# Nanobody side chains at the surface of HypA

Target, the hydrogenase maturation factor HypA from Thermanaeromonas toyohensis: MHELSLMQSVINLVEEKAKAYGLVKVTKIKLVVGKMTMAFPEALEMAFSALSRGTVAQSAKLEIEQREVRLRCPNCELEFVPELPYFTCLRCGHVAYQFIQGRELYLEYFEGEGEG

Starting binder, a 125-residue nanobody (VHH): QVQLVESGGGLVQAGGSLRLSCAASGRTLSTYNTGWFRQAPGKEREFVAAISWIGGDTYYADSVKGRFTISRDNAKNTVYLQMNSLKPEDTAVYYCAADESDIVPLPSDNLYDYWGQGTQVTVSS

Here is the predicted structure of the unmutated complex.
Amino acid sequence: MHELSLMQSVINLVEEKAKAYGLVKVTKIKLVVGKMTMAFPEALEMAFSALSRGTVAQSAKLEIEQREVRLRCPNCELEFVPELPYFTCLRCGHVAYQFIQGRELYLEYFEGEGEG
Amino acid sequence: QVQLVESGGGLVQAGGSLRLSCAASGRTLSTYNTGWFRQAPGKEREFVAAISWIGGDTYYADSVKGRFTISRDNAKNTVYLQMNSLKPEDTAVYYCAADESDIVPLPSDNLYDYWGQGTQVTVSS
């Protein structure tokens, strides 16, 4: 499952960095996910619930910012939100292939607590 | 352990271009996310650009979008930052950074484990 593999990578990164920083509990994880990644928030939440058990992140708030697809037309340079699944320019009809956003996939930050 | 060395910095007039290089040794960059950060005098280090090792996706700070391009040449074990339309505000020490995670960490510099020594870029008006 795409979201399971992605979330495993996120948890691995968070665990590694939390250990390096001396954190014993992760309280928040912020992801930015573009719609073109086909990583859906509900599936990511389910993957997080399953994969975070027994880790420092098990009680963390998972925050997912989903980014809309925006394209730039190569012919007339209009920036637009496409009517998926069609990638044609809303002004001139040319096929647009330049993404302004919508392919993001990154961990923006996480927060945690050290030993008191 | 990967070692990173930046080069290509210098003095350039506003509107000009520079290409920074980040050459890696010790390990190949093919399994590292790589990023550029910069620090101006008296300011905090800020994110500039990154390229993921999985998929090769690129990410940019809003202040440089459309002007800067990050790229990777795995055969030369080098990451580049092409900087066009330079402004005085781009004056800073530019650092190359690398991280061995499957997901790229942005914009937090504290999530990158390996750093170069930096190269100075000065943009005169």

The site on HypA combines a helical face, running from Leu6 to Tyr21, with strand residues Leu31 and Leu105 to Phe110 and loop residues Arg103 and Glu104. Numbering is sequential along each chain and follows no antibody scheme.

All structures and effects on binding come from computer modelling, and none is measured. Each trial changes the parent, meaning the best design so far. The first parent is the starting binder, which the model cannot place reliably on the target.

## Trial 1

With glutamate in place of Asp57 in CDR2, does the binder gain or lose affinity?

Prediction: It gains affinity.

The binder now has a defined pose, with Glu57 resting against target Arg103 and forming a salt bridge. Glutamate's extra methylene may help it reach, but without a reliable starting pose the cause is uncertain. Glu57 carries forward.

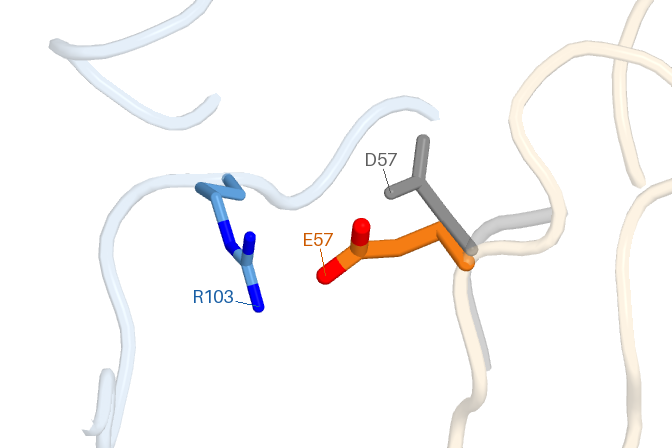
Glutamate in place of binder Asp57 beside target Arg103, with the old side chain gray, the new one orange and target residues blue. Each close-up shows one of several predicted models, with close polar atoms joined by dashes; the text follows the consensus of the predictions, so the two can differ.

## Trial 2

What is the expected outcome of isoleucine in place of Val104 in CDR3?

Prediction: Binding likely improves on the parent's.

Both residues lie against target Tyr106 and make a main-chain hydrogen bond with target Leu107. Isoleucine keeps valine's strand-friendly branching and adds a carbon, perhaps covering the ring better. Binder Asn110 loses its packing against target Tyr21, but the variant still becomes the parent.

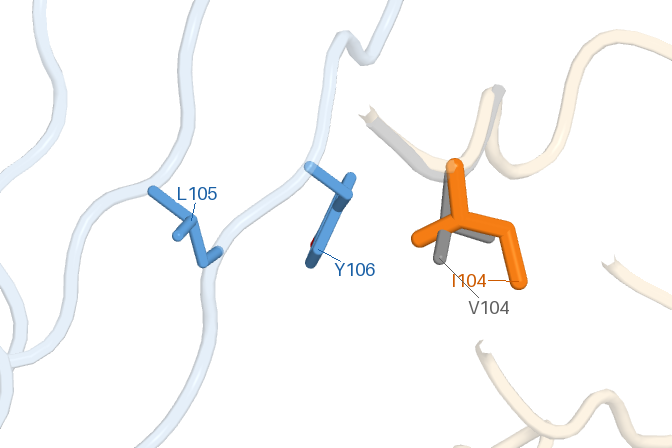
Isoleucine in place of binder Val104, near target Leu105 and Tyr106.

## Trial 3

Does phenylalanine in place of Tyr59 in CDR2 make the binder hold on more tightly?

Prediction: Seemingly not; its grip loosens greatly.

Binder Tyr59 packs against target Glu104 and Tyr106 and hydrogen-bonds to the backbone of target Leu105. Phenylalanine lacks only the hydroxyl, yet no reliable pose remains, suggesting that this bond anchors the loop. Tyr59 stays.

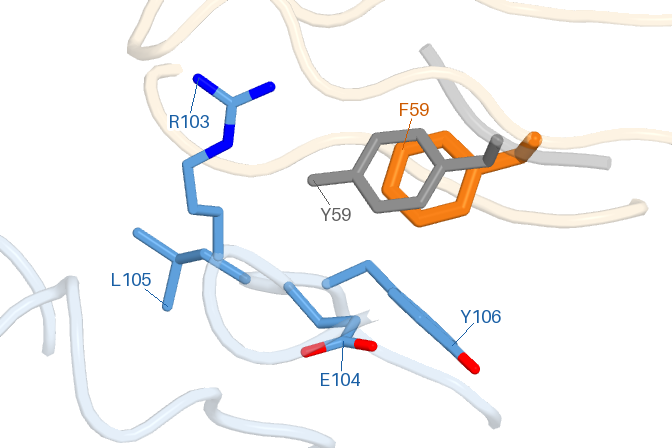
Phenylalanine in place of binder Tyr59, near target Arg103 to Tyr106.

## Trial 4

Is leucine in place of the binder's Tyr59 expected to increase affinity?

Prediction: No; a large decrease is expected.

Again the model cannot place the binder. Leucine offers neither the ring nor the hydroxyl, so hydrophobic character alone appears insufficient here. The parent stands.

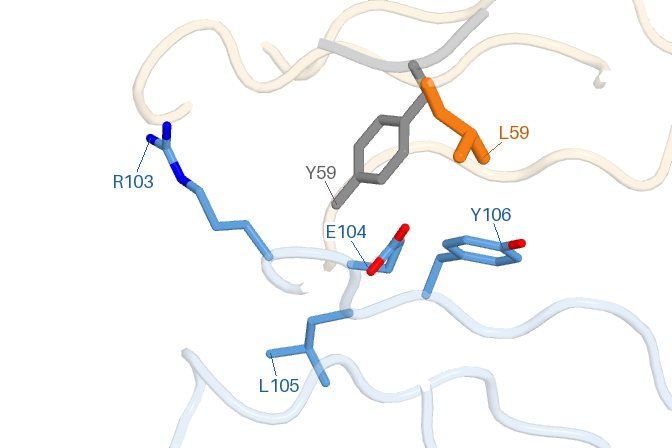
Leucine in place of binder Tyr59, near target Arg103 to Tyr106.

## Trial 5

Is the binder better, worse or the same with tryptophan in place of Ile103 in CDR3?

Prediction: Far worse.

Binder Ile103 nestles against target Val10, Leu13 and Tyr106, between helix and strand. With tryptophan the pose becomes uncertain, probably because its rigid double ring cannot fit that space. Ile103 stays.

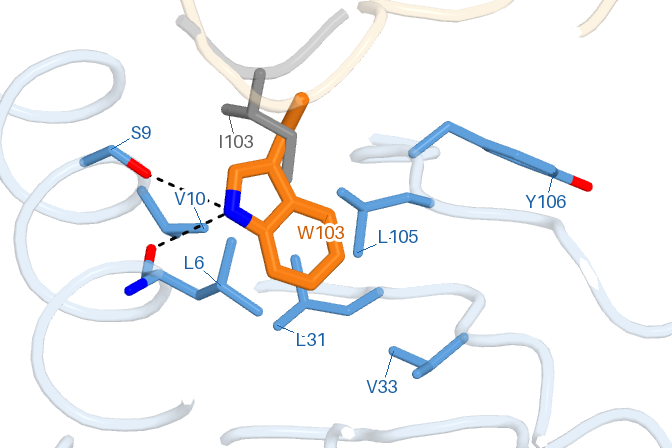
Tryptophan in place of binder Ile103, near target Leu6, Val10, Leu31 and Tyr106.

## Trial 6

With asparagine in place of Asp99 in CDR3, does the nanobody bind more tightly or more loosely?

Prediction: More tightly than the parent.

Binder Asp99 forms a salt bridge with target Lys17, whereas neutral asparagine only grazes target Leu13 and Lys17. Hydrogen bonds from binder Ser108 to target Glu108 and binder Leu111 to target Lys17 also disappear. These contacts do not explain the gain. Asn99 carries forward.

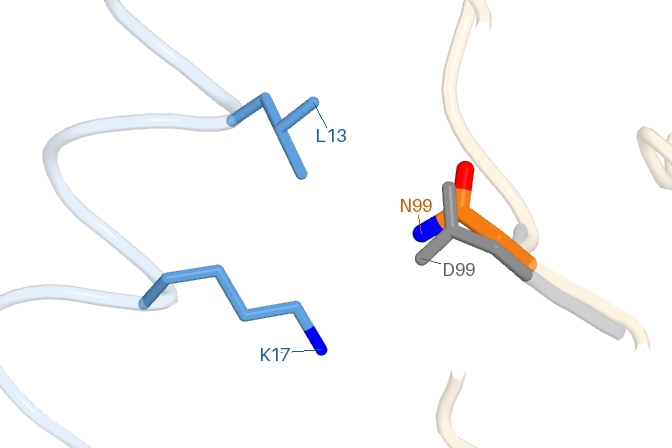
Asparagine in place of binder Asp99, near target Leu13 and Lys17.

## Trial 7

With threonine in place of Ile104 and isoleucine in place of Leu106, both in CDR3, does the binder gain or lose affinity?

Prediction: It loses affinity.

Both positions keep their main-chain bonds to target Leu107, but only Ile106 still packs against target Tyr106. Binder Ser108 regains its hydrogen bond, and binder Leu111 meets target Leu107 and Phe110. The smaller, more polar threonine may cost useful packing, though this trial cannot separate the changes. Neither is kept.

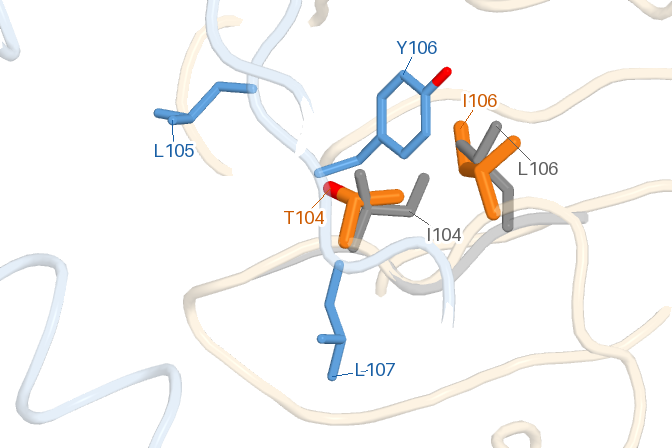
Threonine in place of binder Ile104 and isoleucine in place of Leu106, near target Leu105 to Leu107.

## Trial 8

What is the expected outcome of lysine in place of Asp102 and histidine in place of Asn110, both in CDR3?

Prediction: Binding is likely impaired.

Binder residue 102 only brushes target Ser9 with either charge. His110 keeps the backbone hydrogen bond to target Tyr21 and adds packing against it. Nothing in these contacts accounts for the decline, and either change could be responsible. The parent stands.

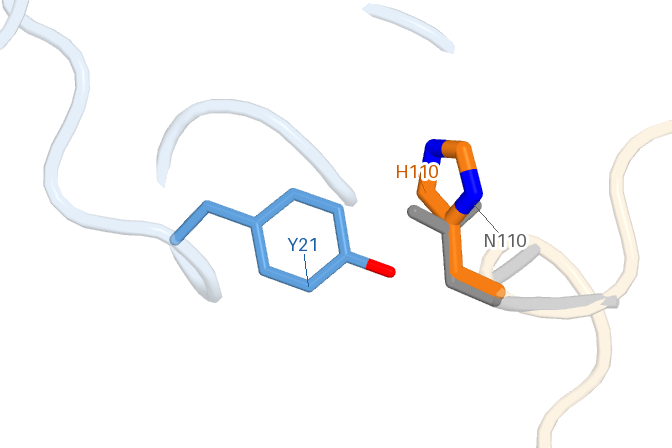
Histidine in place of binder Asn110, beside target Tyr21.

## Trial 9

Does the binder hold on more tightly with asparagine in place of Tyr59 and histidine in place of Leu106?

Prediction: Seemingly not; its grip is much looser.

Both original residues pack against target Tyr106 and hydrogen-bond to its strand, and the variant has no dependable pose. Losing binder Tyr59 could suffice, as in trials 3 and 4, so histidine's effect is unknown. Both changes are dropped.

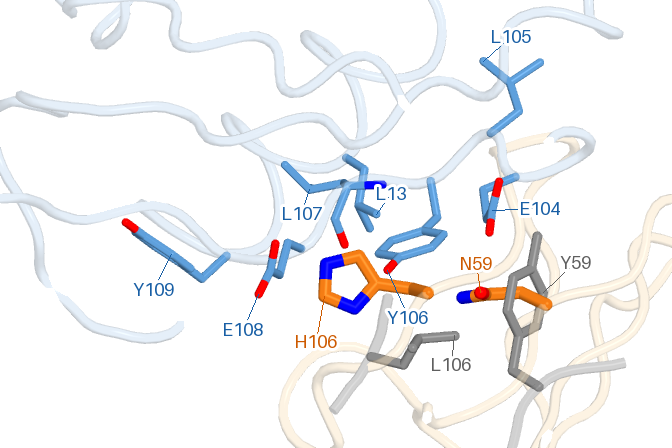
Asparagine in place of binder Tyr59 and histidine in place of Leu106, near target Leu13 and Glu104 to Tyr109.

## Trial 10

Is glutamate in place of the binder's Ile103 expected to increase affinity?

Prediction: No; a steep drop is expected.

In this parent, Ile103 touches target Ser9, Val10, Leu13 and Tyr106. Glutamate leaves the binder without a reliable placement, plausibly because burying a charge in such nonpolar surroundings is costly. Ile103 stays.

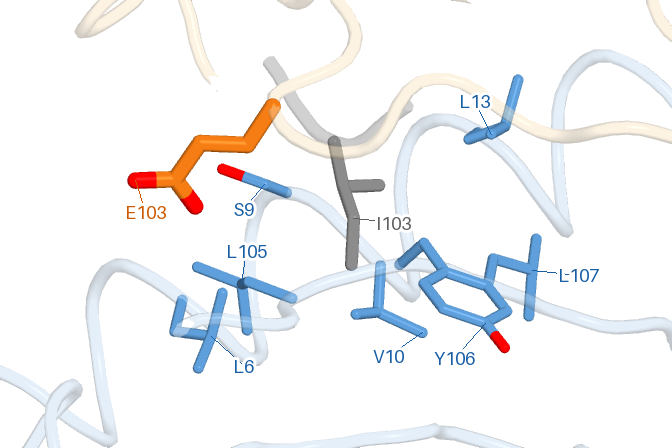
Glutamate in place of binder Ile103, overlaid on the parent's pose near target Ser9, Val10, Leu13 and Tyr106.

## Trial 11

Is the binder better, worse or the same with threonine in place of Glu57 and phenylalanine in place of Leu106?

Prediction: Much worse.

Binder Thr57 loses the salt bridge and hardly reaches target Arg103. Phe106 keeps leucine's contacts with target Tyr106 and Leu107, while binder Ser108 bonds to target Glu108 and binder Leu111 meets target Phe110. The lost bridge need not be the cause, since the bulkier ring arrives with it. Neither change is kept.

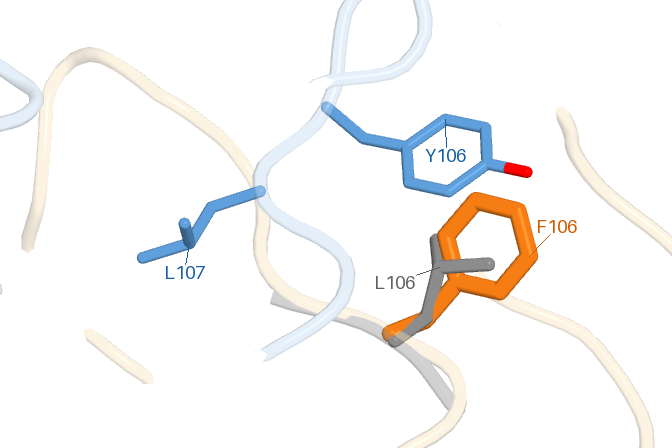
Phenylalanine in place of binder Leu106, near target Tyr106 and Leu107.

## Trial 12

With threonine in place of Pro105 and tryptophan in place of Asn110, both in CDR3, does the nanobody bind more tightly or more loosely?

Prediction: More tightly.

Binder residue 105 shifts its packing from target Leu13 to Leu107. Trp110 keeps the backbone bond to target Tyr21 and lies against both Tyr21 and Phe110, an aromatic patch that plausibly suits its broad ring. Hydrogen bonds return from binder Ser108 to target Glu108 and binder Leu111 to target Lys17, and binder Asn99 now bonds to that lysine too. The changes carry forward together, their separate contributions unknown.

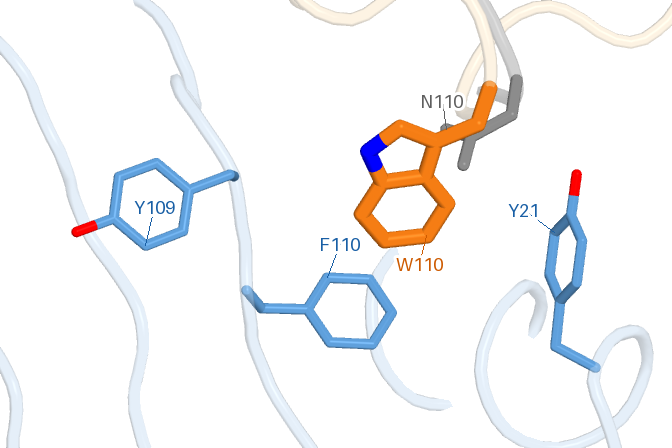
Tryptophan in place of binder Asn110, near target Tyr21, Tyr109 and Phe110.

## Trial 13

With phenylalanine in place of Glu57, does the binder gain or lose affinity?

Prediction: It loses affinity.

Glutamate's packing and salt bridge with target Arg103 give way to a glancing contact. A large nonpolar ring with little to cover may be poorly suited to this spot. Glu57 stays.

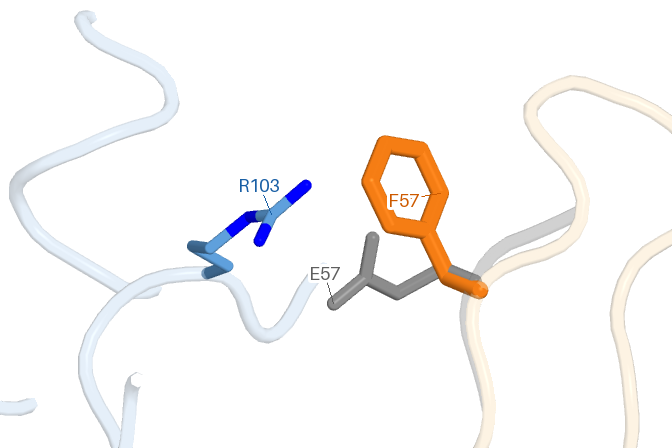
Phenylalanine in place of binder Glu57, beside target Arg103.

## Trial 14

What is the expected outcome of serine in place of the binder's Glu57?

Prediction: Binding is likely comparable to the parent's.

Serine makes no lasting contact with the target, so the bridge to target Arg103 appears dispensable in this parent. Phenylalanine's penalty may therefore reflect its bulk or hydrophobicity. With no clear gain, Glu57 stays.

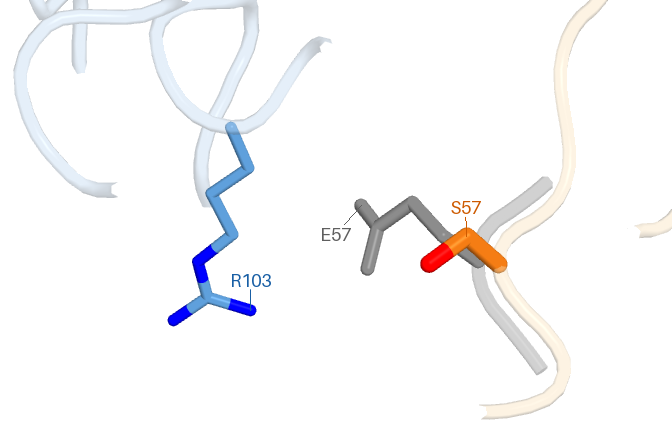
Serine in place of binder Glu57, near target Arg103.

## Trial 15

Does the binder hold on more tightly with leucine in place of Ile104 and histidine in place of Thr105?

Prediction: Seemingly not; its grip weakens sharply.

Binder Leu104 retains the contacts with target Tyr106 and Leu107, and His105 touches target Leu13 as well as Leu107. The contacts leave the loss unexplained, although both changes remove β-branched side chains, which tend to favor an extended backbone. The parent stands.

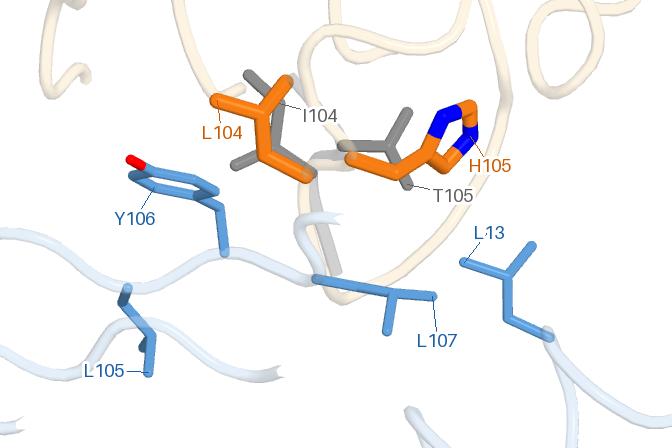
Leucine in place of binder Ile104 and histidine in place of Thr105, near target Leu13 and Leu105 to Leu107.

## Trial 16

Are threonine in place of Ile103 and alanine in place of Ser108, both in CDR3, expected to increase affinity?

Prediction: No; a large decrease is expected.

No convincing pose survives. Threonine offers less nonpolar surface to target Val10, Leu13 and Tyr106, while alanine cannot make serine's hydrogen bond to the backbone of target Glu108. Earlier results at binder position 103 make threonine a suspect, but neither change is isolated. Both are dropped.

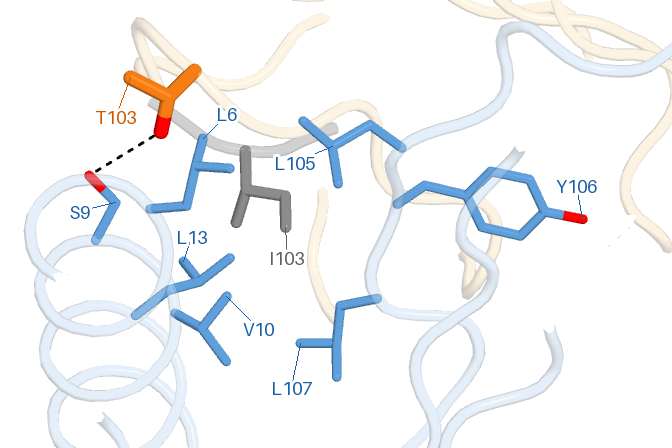
Threonine in place of binder Ile103, near target Ser9, Val10, Leu13 and Tyr106.

## Trial 17

Is the binder better, worse or the same with tyrosine in place of Pro107 in CDR3?

Prediction: Worse.

Proline scarcely touches target Glu108, whereas tyrosine packs against target Tyr106 and Glu108. However, binder Leu106 loses its main-chain bond to target Leu107. Proline may hold the loop in the shape that bond needs, and it stays.

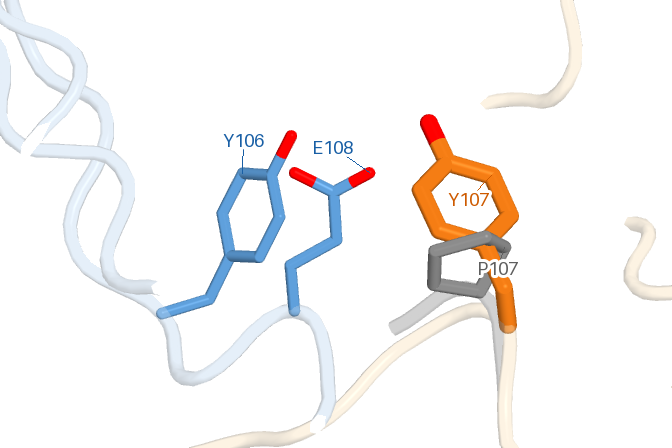
Tyrosine in place of binder Pro107, near target Tyr106 and Glu108.

## Trial 18

With isoleucine in place of Leu106 alone, does the nanobody bind more tightly or more loosely?

Prediction: Neither; it binds about as well.

Both isomers pack against target Tyr106 and bond to target Leu107 through the main chain. This points toward binder Thr104 as the liability in trial 7, although the parents differ. Leu106 stays.

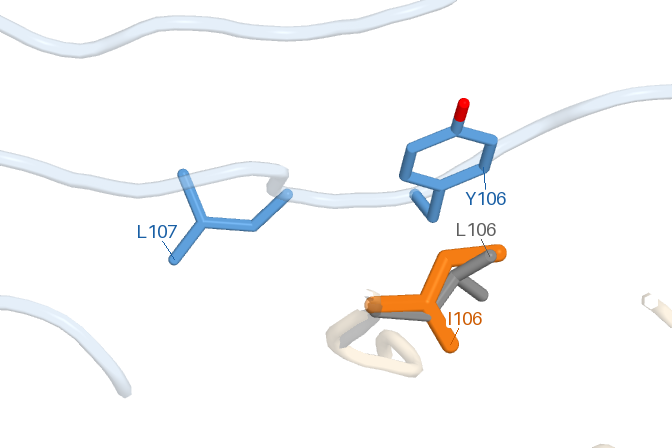
Isoleucine in place of binder Leu106, near target Tyr106 and Leu107.

## The resulting design

The best design comes from trial 12: QVQLVESGGGLVQAGGSLRLSCAASGRTLSTYNTGWFRQAPGKEREFVAAISWIGGETYYADSVKGRFTISRDNAKNTVYLQMNSLKPEDTAVYYCAANESDIITLPSDWLYDYWGQGTQVTVSS

It carries Glu57, Asn99, Ile104, Thr105 and Trp110. Its modelled interface is confident, and its predicted binding is far better than the starting binder's.

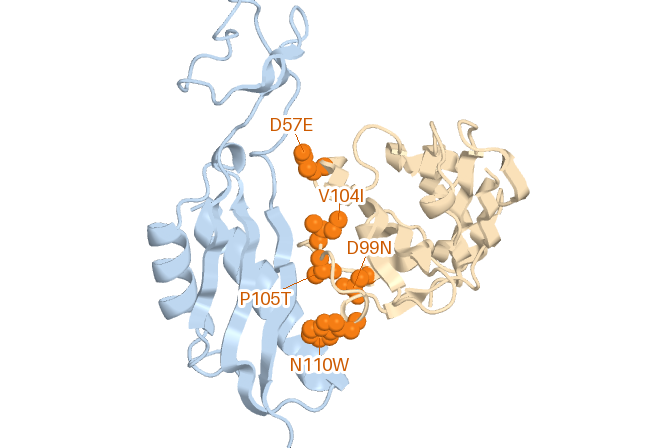
The whole final complex, with the target pale blue, the binder pale orange and side chains that differ from the start as orange spheres.

## What HypA wants from a binder

The predictions favor a CDR3 that runs along the target strand, with binder residues 104 and 106 hydrogen-bonding through their main chains to target Leu107 and covering target Tyr106. Isoleucine is preferred at 104, leucine or isoleucine serves at 106, and proline at 107 appears to support the pairing. Binder Ile103 supplies a medium-sized hydrophobic side chain between helix and strand, while binder Tyr59 offers both a ring and a hydroxyl that reaches the backbone of target Leu105.

Further along, the predictions favor binder Thr105 and Trp110 as a pair, with the tryptophan against target Tyr21 and Phe110, and neutral asparagine over aspartate at binder position 99. Target Lys17 also engages binder Leu111 and forms a salt bridge with binder Asp113, though that aspartate lies near the like-charged target Glu16. Binder position 57 accepts glutamate or serine.

On the binder, the predictions argue against replacing Tyr59 or Pro107, putting a bulky ring or negative charge at 103, and putting phenylalanine at 57. Extra contacts alone do not ensure better predicted binding, particularly when they cost a main-chain hydrogen bond.